A minibinder against a Halobacterium methyltransferase

Target, a methyltransferase sequence from Halobacterium sp. CBA1126: MSEDLASRRGTETTVYQPSEDSLLLAEAAVGEVGQRARVLDVGTGSGYVAATVADEAGASVVASDLNPFACAQARDRGVPVVRADLTAAFRADVFDAVLFNPPYLPRDEDAARDDWMEVALSGGETGREVVEPFLDDVGRVLAPDGFVLLLVSTLTGVDEVVEYAGDRGFSAAAVREESHSFETLTVLKLWNN

Starting binder, 86 residues: MEFVLKFKFENQDDAFFAIMLIDEFLDKEFKKNGIDPEDVDVDIFANGNNLKVSLRSKDDDDDDELEEILEKLQEYLDEELKKRNQ

Here is the predicted structure of the unmutated complex.
């Protein structure tokens, strides 16, 4: 899956498009999120996950992305959208659920780019350089009994992500898993007691 | 030309409520005014209880309409917040 997006370097696409990881996260979110829940879809890209959760679970979903082209595409899909960096723009105790499909491909510096597609794909040298700052702050914006649904690839290192989240006080459970040729995709549910 | 409207809300609930309304309001106003949404760059920035809404027409022909739409947005959000907080 991620190989297909990497092979599309040089296309005119400036927004990460829905793929197997987005589908898996959306399925997990629809199963976990109740009606009237306040939901944040961080790094929304095209808005697919946000729109699916709003439509199928009946939740109040806000999409967010740092990329203005992603915000425009998500807005065209009919989702409320704010331009924001991860969770920093939001105050404490706002969301019943936060959804995140982070960039997770380890960066190849010889192939790296300084455009919005590179931001959408690269998780830095380890594949976790976006996930870790997210986990540092997300607990703050969760309402009581709120949780995170985080898409993680084996390419990122699921055990490393779980350990990092645990250091931040999160309990973790895998709620969905899907195996593909070069990776297993896992949706982790994270919550703080 | 870019037109900007800034909001400061009293609390998180009001800010969230406003975020849920802005895009639908703008879509309706663009249709009413014959403005193609693809001709307008829309950005909504959040920072705590503050929002900034930015509208920029790509060809500047809609400047008067965009300014009027933002004024209506201010009035609309004020009215909706009053109803909610009753």
């Amino acid at each position: 899956m991620s190989e297909d997006l990497a092979s599309r370097r040089g296309t005119e696409t400036t927004v990460y498009q829905p793929s197997e990881d987005s589908l898996l996260l959306a399925e997990a979110a629809v199963g976990e999120v109740g009606q009237r829940a306040r939901v944040l879809d961080v790094g929304t890209g095209s808005g697919y996950v946000a729109a699916t959760v709003a439509d199928e679970a009946g939740a109040s979903v806000v999409a967010s992305d740092l990329n203005p082209f992603a915000c425009a595409q998500a807005r065209d899909r009919g989702v409320p959208v704010v331009r924001a960096d991860l969770t920093a723009a939001f105050r404490a105790d706002v969301f019943d659920a936060v959804l995140f499909n982070p960039p997770y491909l380890p960066r190849d510096e010889d192939a790296a780019r300084d455009d919005w597609m590179e931001v959408a794909l690269s998780g830095g040298e380890t594949g976790r350089e976006v996930v870790e700052p997210f986990l540092d702050d997300v607990g703050r914006v969760l309402a009581p009994d709120g949780f995170v649904l985080l898409l993680v690839s084996t390419l990122t290192g699921v055990d490393e992500v779980v350990e990092y989240a645990g250091d931040r006080g999160f309990s973790a459970a895998a709620v969905r898993e899907e195996s593909h040729s070069f990776e297993t995709l896992t949706v982790l549910k994270l919550w703080n007691n | 030309m870019e037109f900007v409207l800034k909001f400061k809300f009293e609390n998180q609930d009001d800010a969230f409520f406003a975020i849920m309304l802005i895009d639908e309001f703008l879509d309706k106003e663009f249709k009413k005014n014959g403005i193609d949404p693809e001709d307008v760059d829309v950005d909504i920035f959040a920072n705590g209880n503050n929002l900034k809404v930015s509208l920029r027409s790509k060809d500047d022909d809609d400047d008067d309409e965009l300014e009027e739409i933002l004024e209506k947005l201010q009035e609309y959000l004020d009215e909706e917040l009053k109803k909610r907080n009753q």

The target site is a patch of strand and loop whose nonpolar residues, including V62, P80, V82, A89 and F95, lie among R38, R75, R83 and R91. Helix 1 of the starting binder lays F16, I19 and M20 on this patch, strand 2 pairs with the backbone of target R83, and two loops approach target R91. All structures and binding outcomes here are computed predictions, not measurements. Each mutant is built on the running best and compared with it.

1. Predicted binding deteriorates after V42I+I44S. In strand 2 of the starting binder, V42 rests against target R75, while I44 covers V82 and pairs with the R83 backbone. The mutant cannot be placed reliably, so its contacts are unknown. Serine may be too small and polar to cover V82, but the replacements are not tested separately.

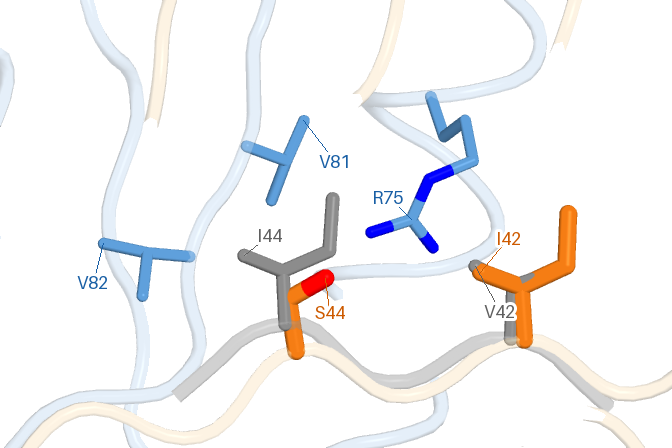
V42I and I44S near target R75, V81 and V82, with old side chains gray, new ones orange and target residues blue. Throughout, dashed lines are the polar contacts of just the one model drawn; the description keeps to bonds found in a majority of the models.

2. With F9L+E10R+N47S+N49D in place, the binder is expected to bind far better. Binder D49 forms a salt bridge with target R91 where asparagine offered a hydrogen bond, and the backbones of R10, N11 and D13 now hydrogen-bond to the same arginine. D14 takes over from D13 the salt bridge to target R38. L9 only grazes R91, and S47 has no lasting contact. Better engagement of R91 may explain the gain, though no single replacement can be credited. All four are carried forward.

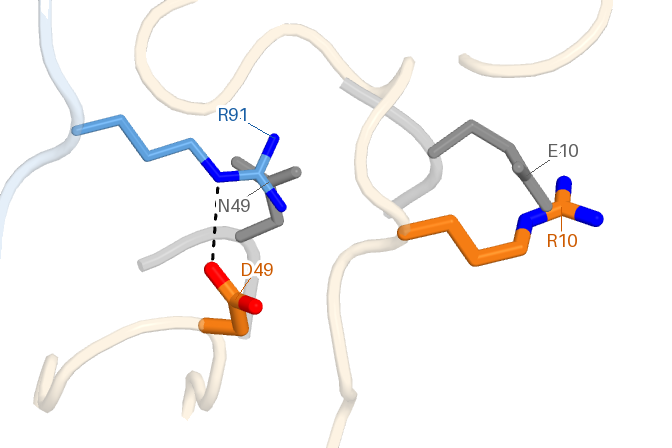
N49D and E10R beside target R91.

3. N11D+A46P leaves modelled binding essentially unchanged. Binder D11 keeps the backbone hydrogen bond to target R91. In strand 2, proline lacks the amide hydrogen of A46 and gives up backbone pairing with target R83, resting instead against A84 and A89. The D49 salt bridge also disappears. Gains and losses may cancel, and the running best stands.

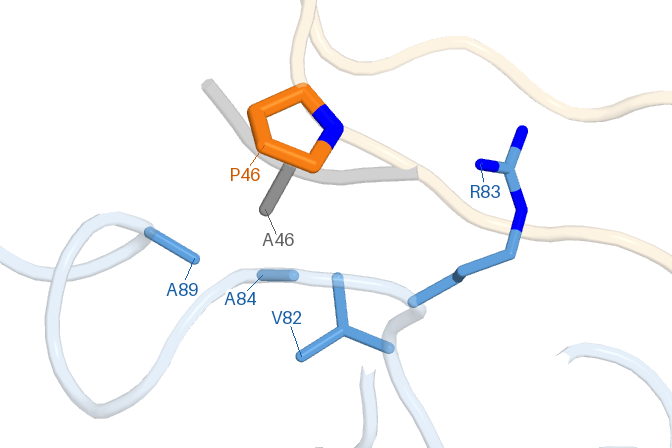
A46P beside target V82, R83, A84 and A89.

4. Under V42E+A46R+D49A+R84H, the predicted interaction is strongly disfavoured. Binder E42 gains a salt bridge to target R75, R46 reaches A89, and H84 removes a like charge from near R38. However, D23 loses its own bridge to R75, and target R91 loses its bonds to binder positions 10, 13 and 49. The new contacts apparently cannot make up for these losses.

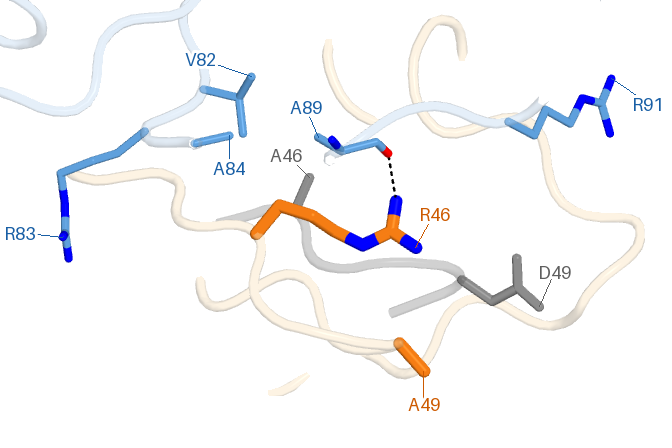
A46R and D49A near target V82, R83, A84, A89 and R91.

5. Against the running best, D23P+D27L+D43H+A46S loses heavily on predicted affinity. No dependable binding mode emerges. The replacements remove the acids that bridged to target R75 (binder D23) and R83 (binder D43), along with D27 at the fringe of R75. A proline within helix 1 may also distort the fold.

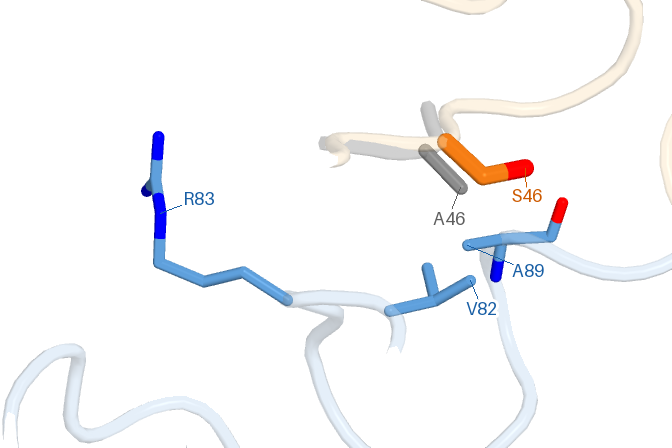
A46S, laid onto the earlier design's pose, near target V82, R83 and A89.

6. L9Y+L26T+D43K+S47D is computed to bind much more weakly than the running best, and its position on the target is uncertain. Binder L9, L26 and S47 had little or no contact, whereas D43 formed a salt bridge with target R83. Lysine there would set like charges together, a plausible but unisolated cause.

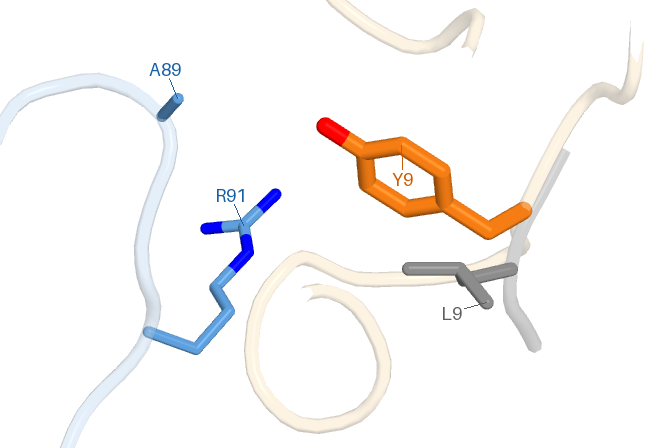
L9Y near target A89 and R91.

7. Predicted binding falls sharply after D14G+A15L+M20E+G48K. Binder L15 finds new nonpolar contact with target A89 and F90, while K48 only brushes A88 and A89. G14 forfeits the salt bridge to R38, and E20 abandons the contact that methionine made with V62 and P80. The backbone bonds from binder R10 and D13 to target R91 also go, suggesting that the loop has shifted.

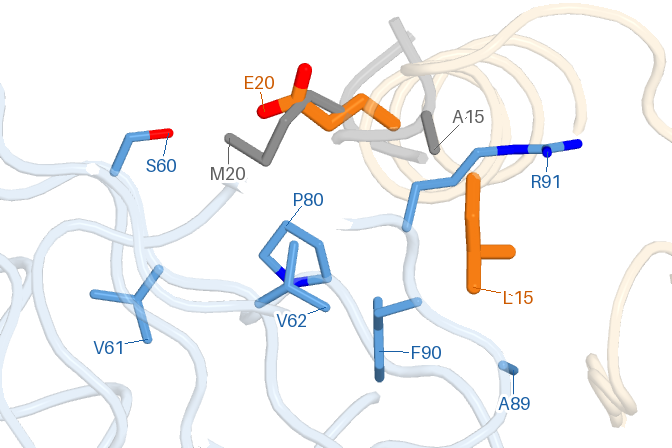
M20E and A15L near target S60, V62, P80, A89, F90 and R91.

8. With D13R+F45L, the binder is expected to bind far worse. Binder L45 still lies against target R83, as phenylalanine did. R13, however, merely skims target R91, and the backbone bonds from positions 10, 11 and 13 vanish, along with the bridge from binder D14 to target R38. An added positive charge near these arginines may dislodge the loop, although F45L could contribute.

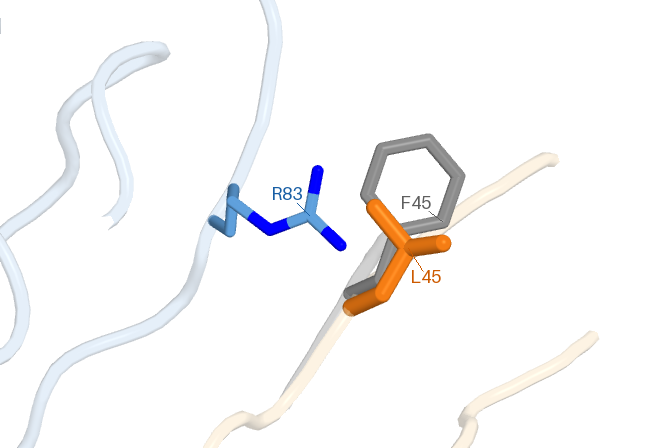
F45L beside target R83.

9. M20H does not appreciably alter modelled binding. Histidine in helix 1 retains methionine's contact with target V62 and P80 and adds a hydrogen bond to S60. The position evidently tolerates a polar ring, but the extra bond brings no clear benefit, and M20 stays.

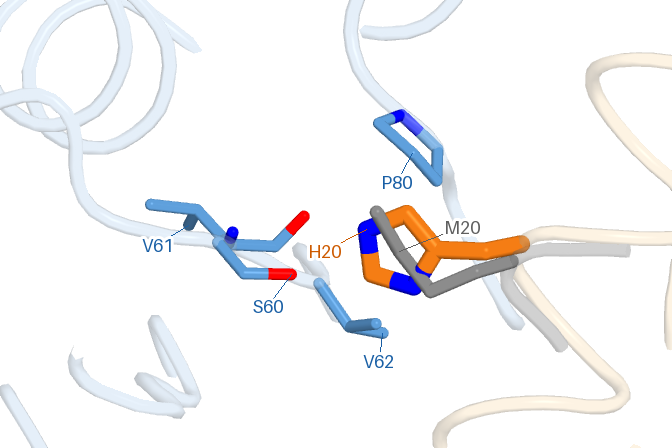
M20H beside target S60, V61, V62 and P80.

10. The predicted interaction is disfavoured under R10I+D13E+D14P+F16H. Binder E13 preserves the backbone bond to target R91, but I10 does not, and P14 cannot form a salt bridge with R38. H16 touches most of phenylalanine's partners, losing S60, yet is more polar against target V62, V94 and F95. Both the loop and this helix contact may be weakened.

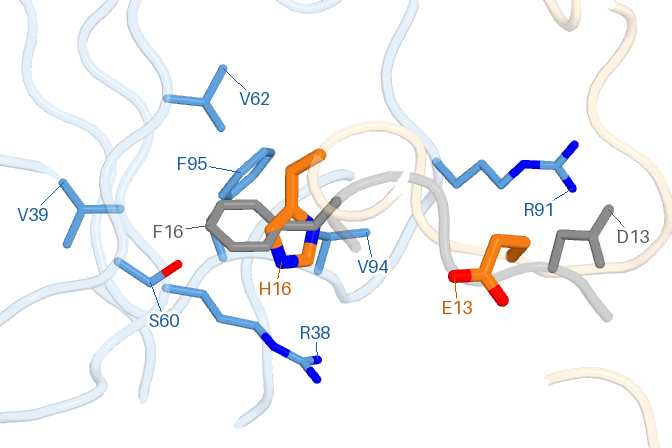
F16H and D13E near target R38, S60, V62, R91, V94 and F95.

11. G48P wins on predicted affinity. Glycine in the loop after strand 2 scarcely reached target A89. Proline sits against it, and binder A46 gains contact with target V82. The ring supplies nonpolar surface and probably steadies a flexible turn. As the only replacement, it earns the credit and is carried forward.

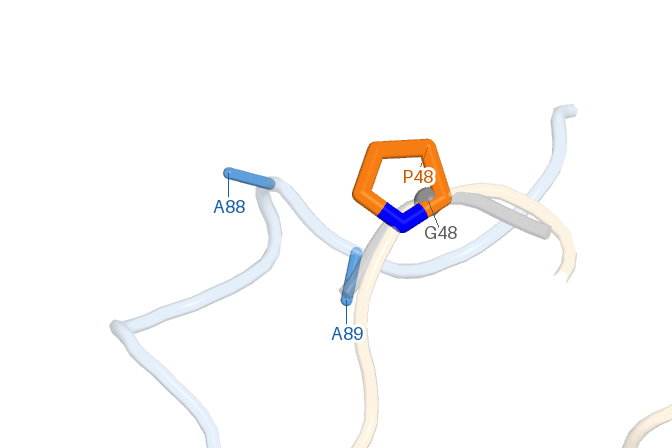
G48P beside target A88 and A89.

12. L9I+F16V+F17A+A46G is computed to bind far more weakly than the running best. Binder V16 no longer reaches target S60 or V94, A17 loses a marginal touch on R38, and G46 gives up both V82 and the pairing with R83. I9 keeps a backbone bond to target R91, but positions 10, 11 and 13 lose theirs. Although binder I19 and M20 pick up contacts, the smaller side chains probably leave the patch poorly filled.

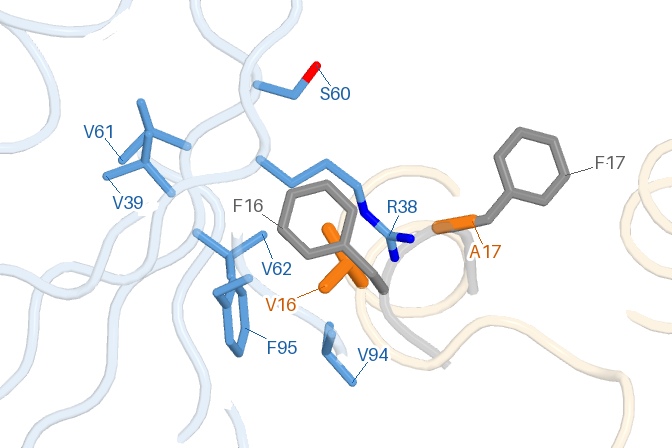
F16V and F17A near target R38, S60, V62, V94 and F95.

13. Predicted binding remains comparable after D23F+D43N. Binder F23 lies against target P80, as aspartate did. Neutral N43 gives up the salt bridge with R83 and only grazes it and P68, while the bridge from binder D49 to target R91 also lapses. Neither bridge seems indispensable here. The running best is unchanged.

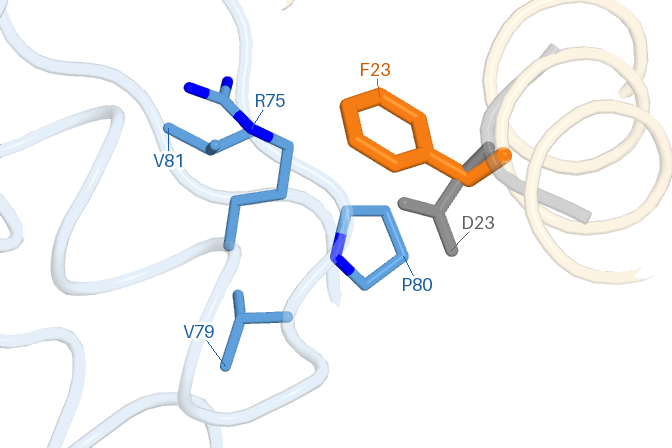
D23F near target R75, V79, P80 and V81.

14. With I44L+F45K+S47G+P48D, expected binding is much worse. Binder L44 preserves isoleucine's contacts with target V82 and R83, but K45 brings a positive charge next to R83. G47 and D48 lose touch with A89, and binder A46 leaves V82. Repulsion and a looser turn are both plausible causes.

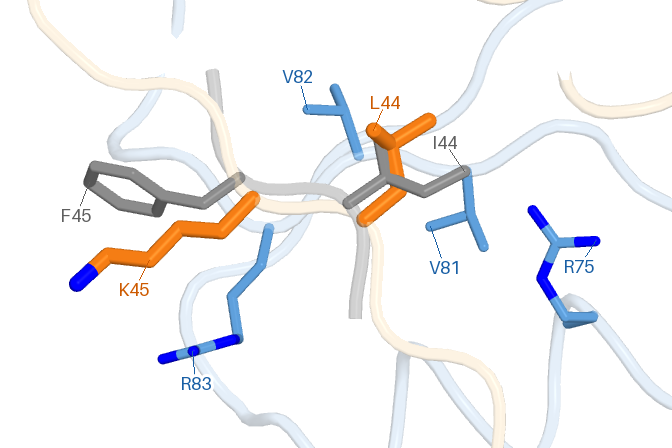
I44L and F45K near target R75, V81, V82 and R83.

15. D43K+F45Y greatly reduces modelled binding, and no trustworthy complex is obtained. Both strand 2 positions previously lay against target R83. Tyrosine keeps an aromatic ring, whereas lysine reverses a charge. Since D43K also appears in mutant 6 and neutral asparagine is tolerated in mutant 13, repulsion from R83 is the likelier explanation.

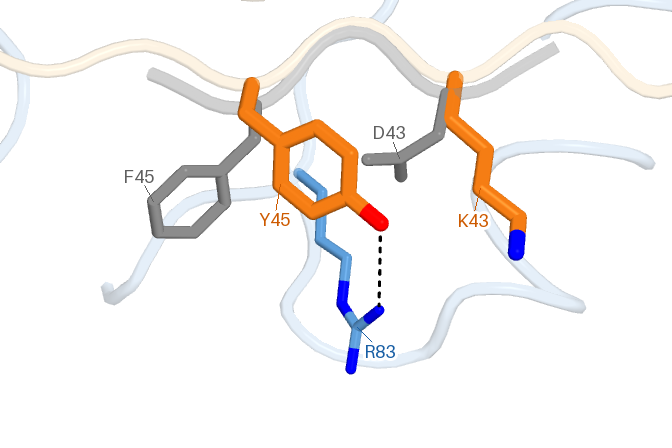
D43K and F45Y beside target R83.

16. Under D23F alone, the predicted interaction is essentially unaffected. The ring keeps the contact with target P80 and adds one with R75, for no evident gain, so D23 stays. This also suggests that F23 is not masking a large penalty from D43N in mutant 13.

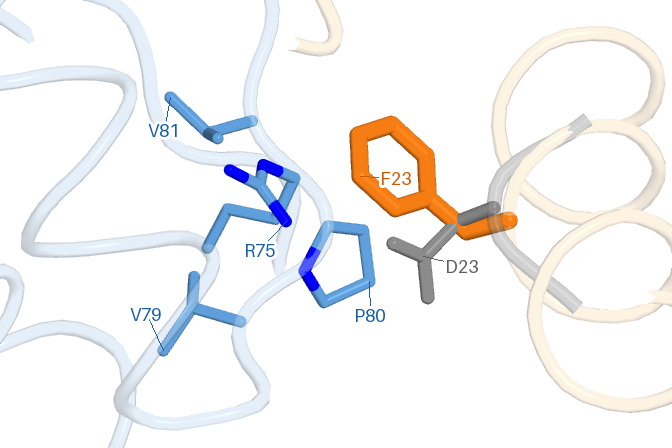
D23F beside target R75, V79, P80 and V81.

17. A46P+D64G wins on predicted affinity, and both replacements are kept. Binder P46 trades backbone pairing with target R83 for broader nonpolar contact, spanning V82, A84, A89 and F90. Binder P48 leaves A89, and the D49 salt bridge is lost. Position 64, in helix 2, does not engage the target before or after, so contacts reveal no role for it. A46P brings no gain in mutant 3, and the difference may lie in P48, G64 or the absence of N11D.

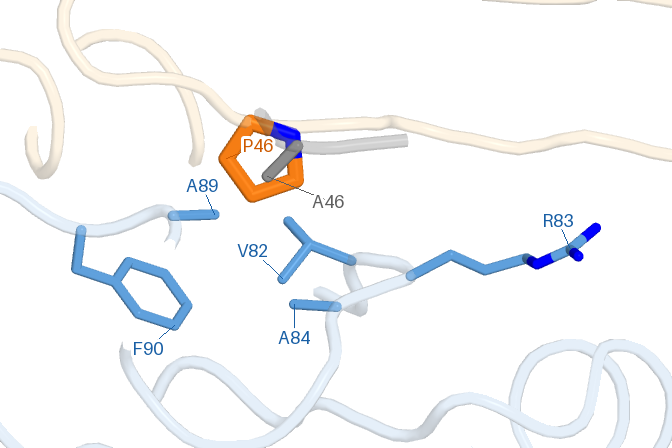
A46P beside target V82, R83, A84, A89 and F90.

The best design overall is mutant 17, which carries F9L+E10R+A46P+N47S+G48P+N49D+D64G. It has a confidently modelled interface and is predicted to bind far better than the starting binder.

Final binder: MEFVLKFKLRNQDDAFFAIMLIDEFLDKEFKKNGIDPEDVDVDIFPSPDNLKVSLRSKDDDDDGELEEILEKLQEYLDEELKKRNQ

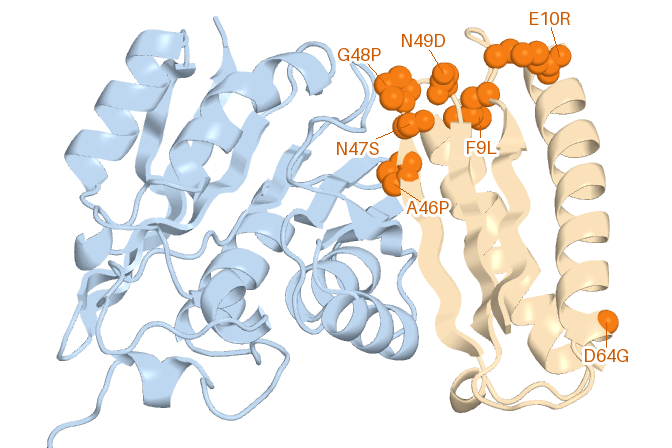
The final complex, with the target pale blue, the binder pale orange and side chains that differ from the start as orange spheres.

The predictions favor a binder that covers the nonpolar patch while accommodating the arginines around it. In helix 1, that means a large hydrophobic ring at position 16 over target V62, V94 and F95, with I19 against V62 and V82. Positions 20 and 23 are more permissive, accepting histidine and phenylalanine respectively. In strand 2, the favored arrangement has a hydrophobic side chain at 44 over target V82, backed by backbone pairing with R83, and an acidic or neutral residue at 43 beside F45. Proline is favored at 48 and, in the final setting, at 46.

The binder loop should offer target R91 backbone hydrogen bonds from positions 10 and 13, and offer R38 an acid at 14. The salt bridge from position 49 appears dispensable. The predictions, mostly from combined replacements, argue against positive charge at binder positions 13, 43 and 45, against small side chains at 16 and 44, and against new contacts that come at the cost of the loop's hold on R91.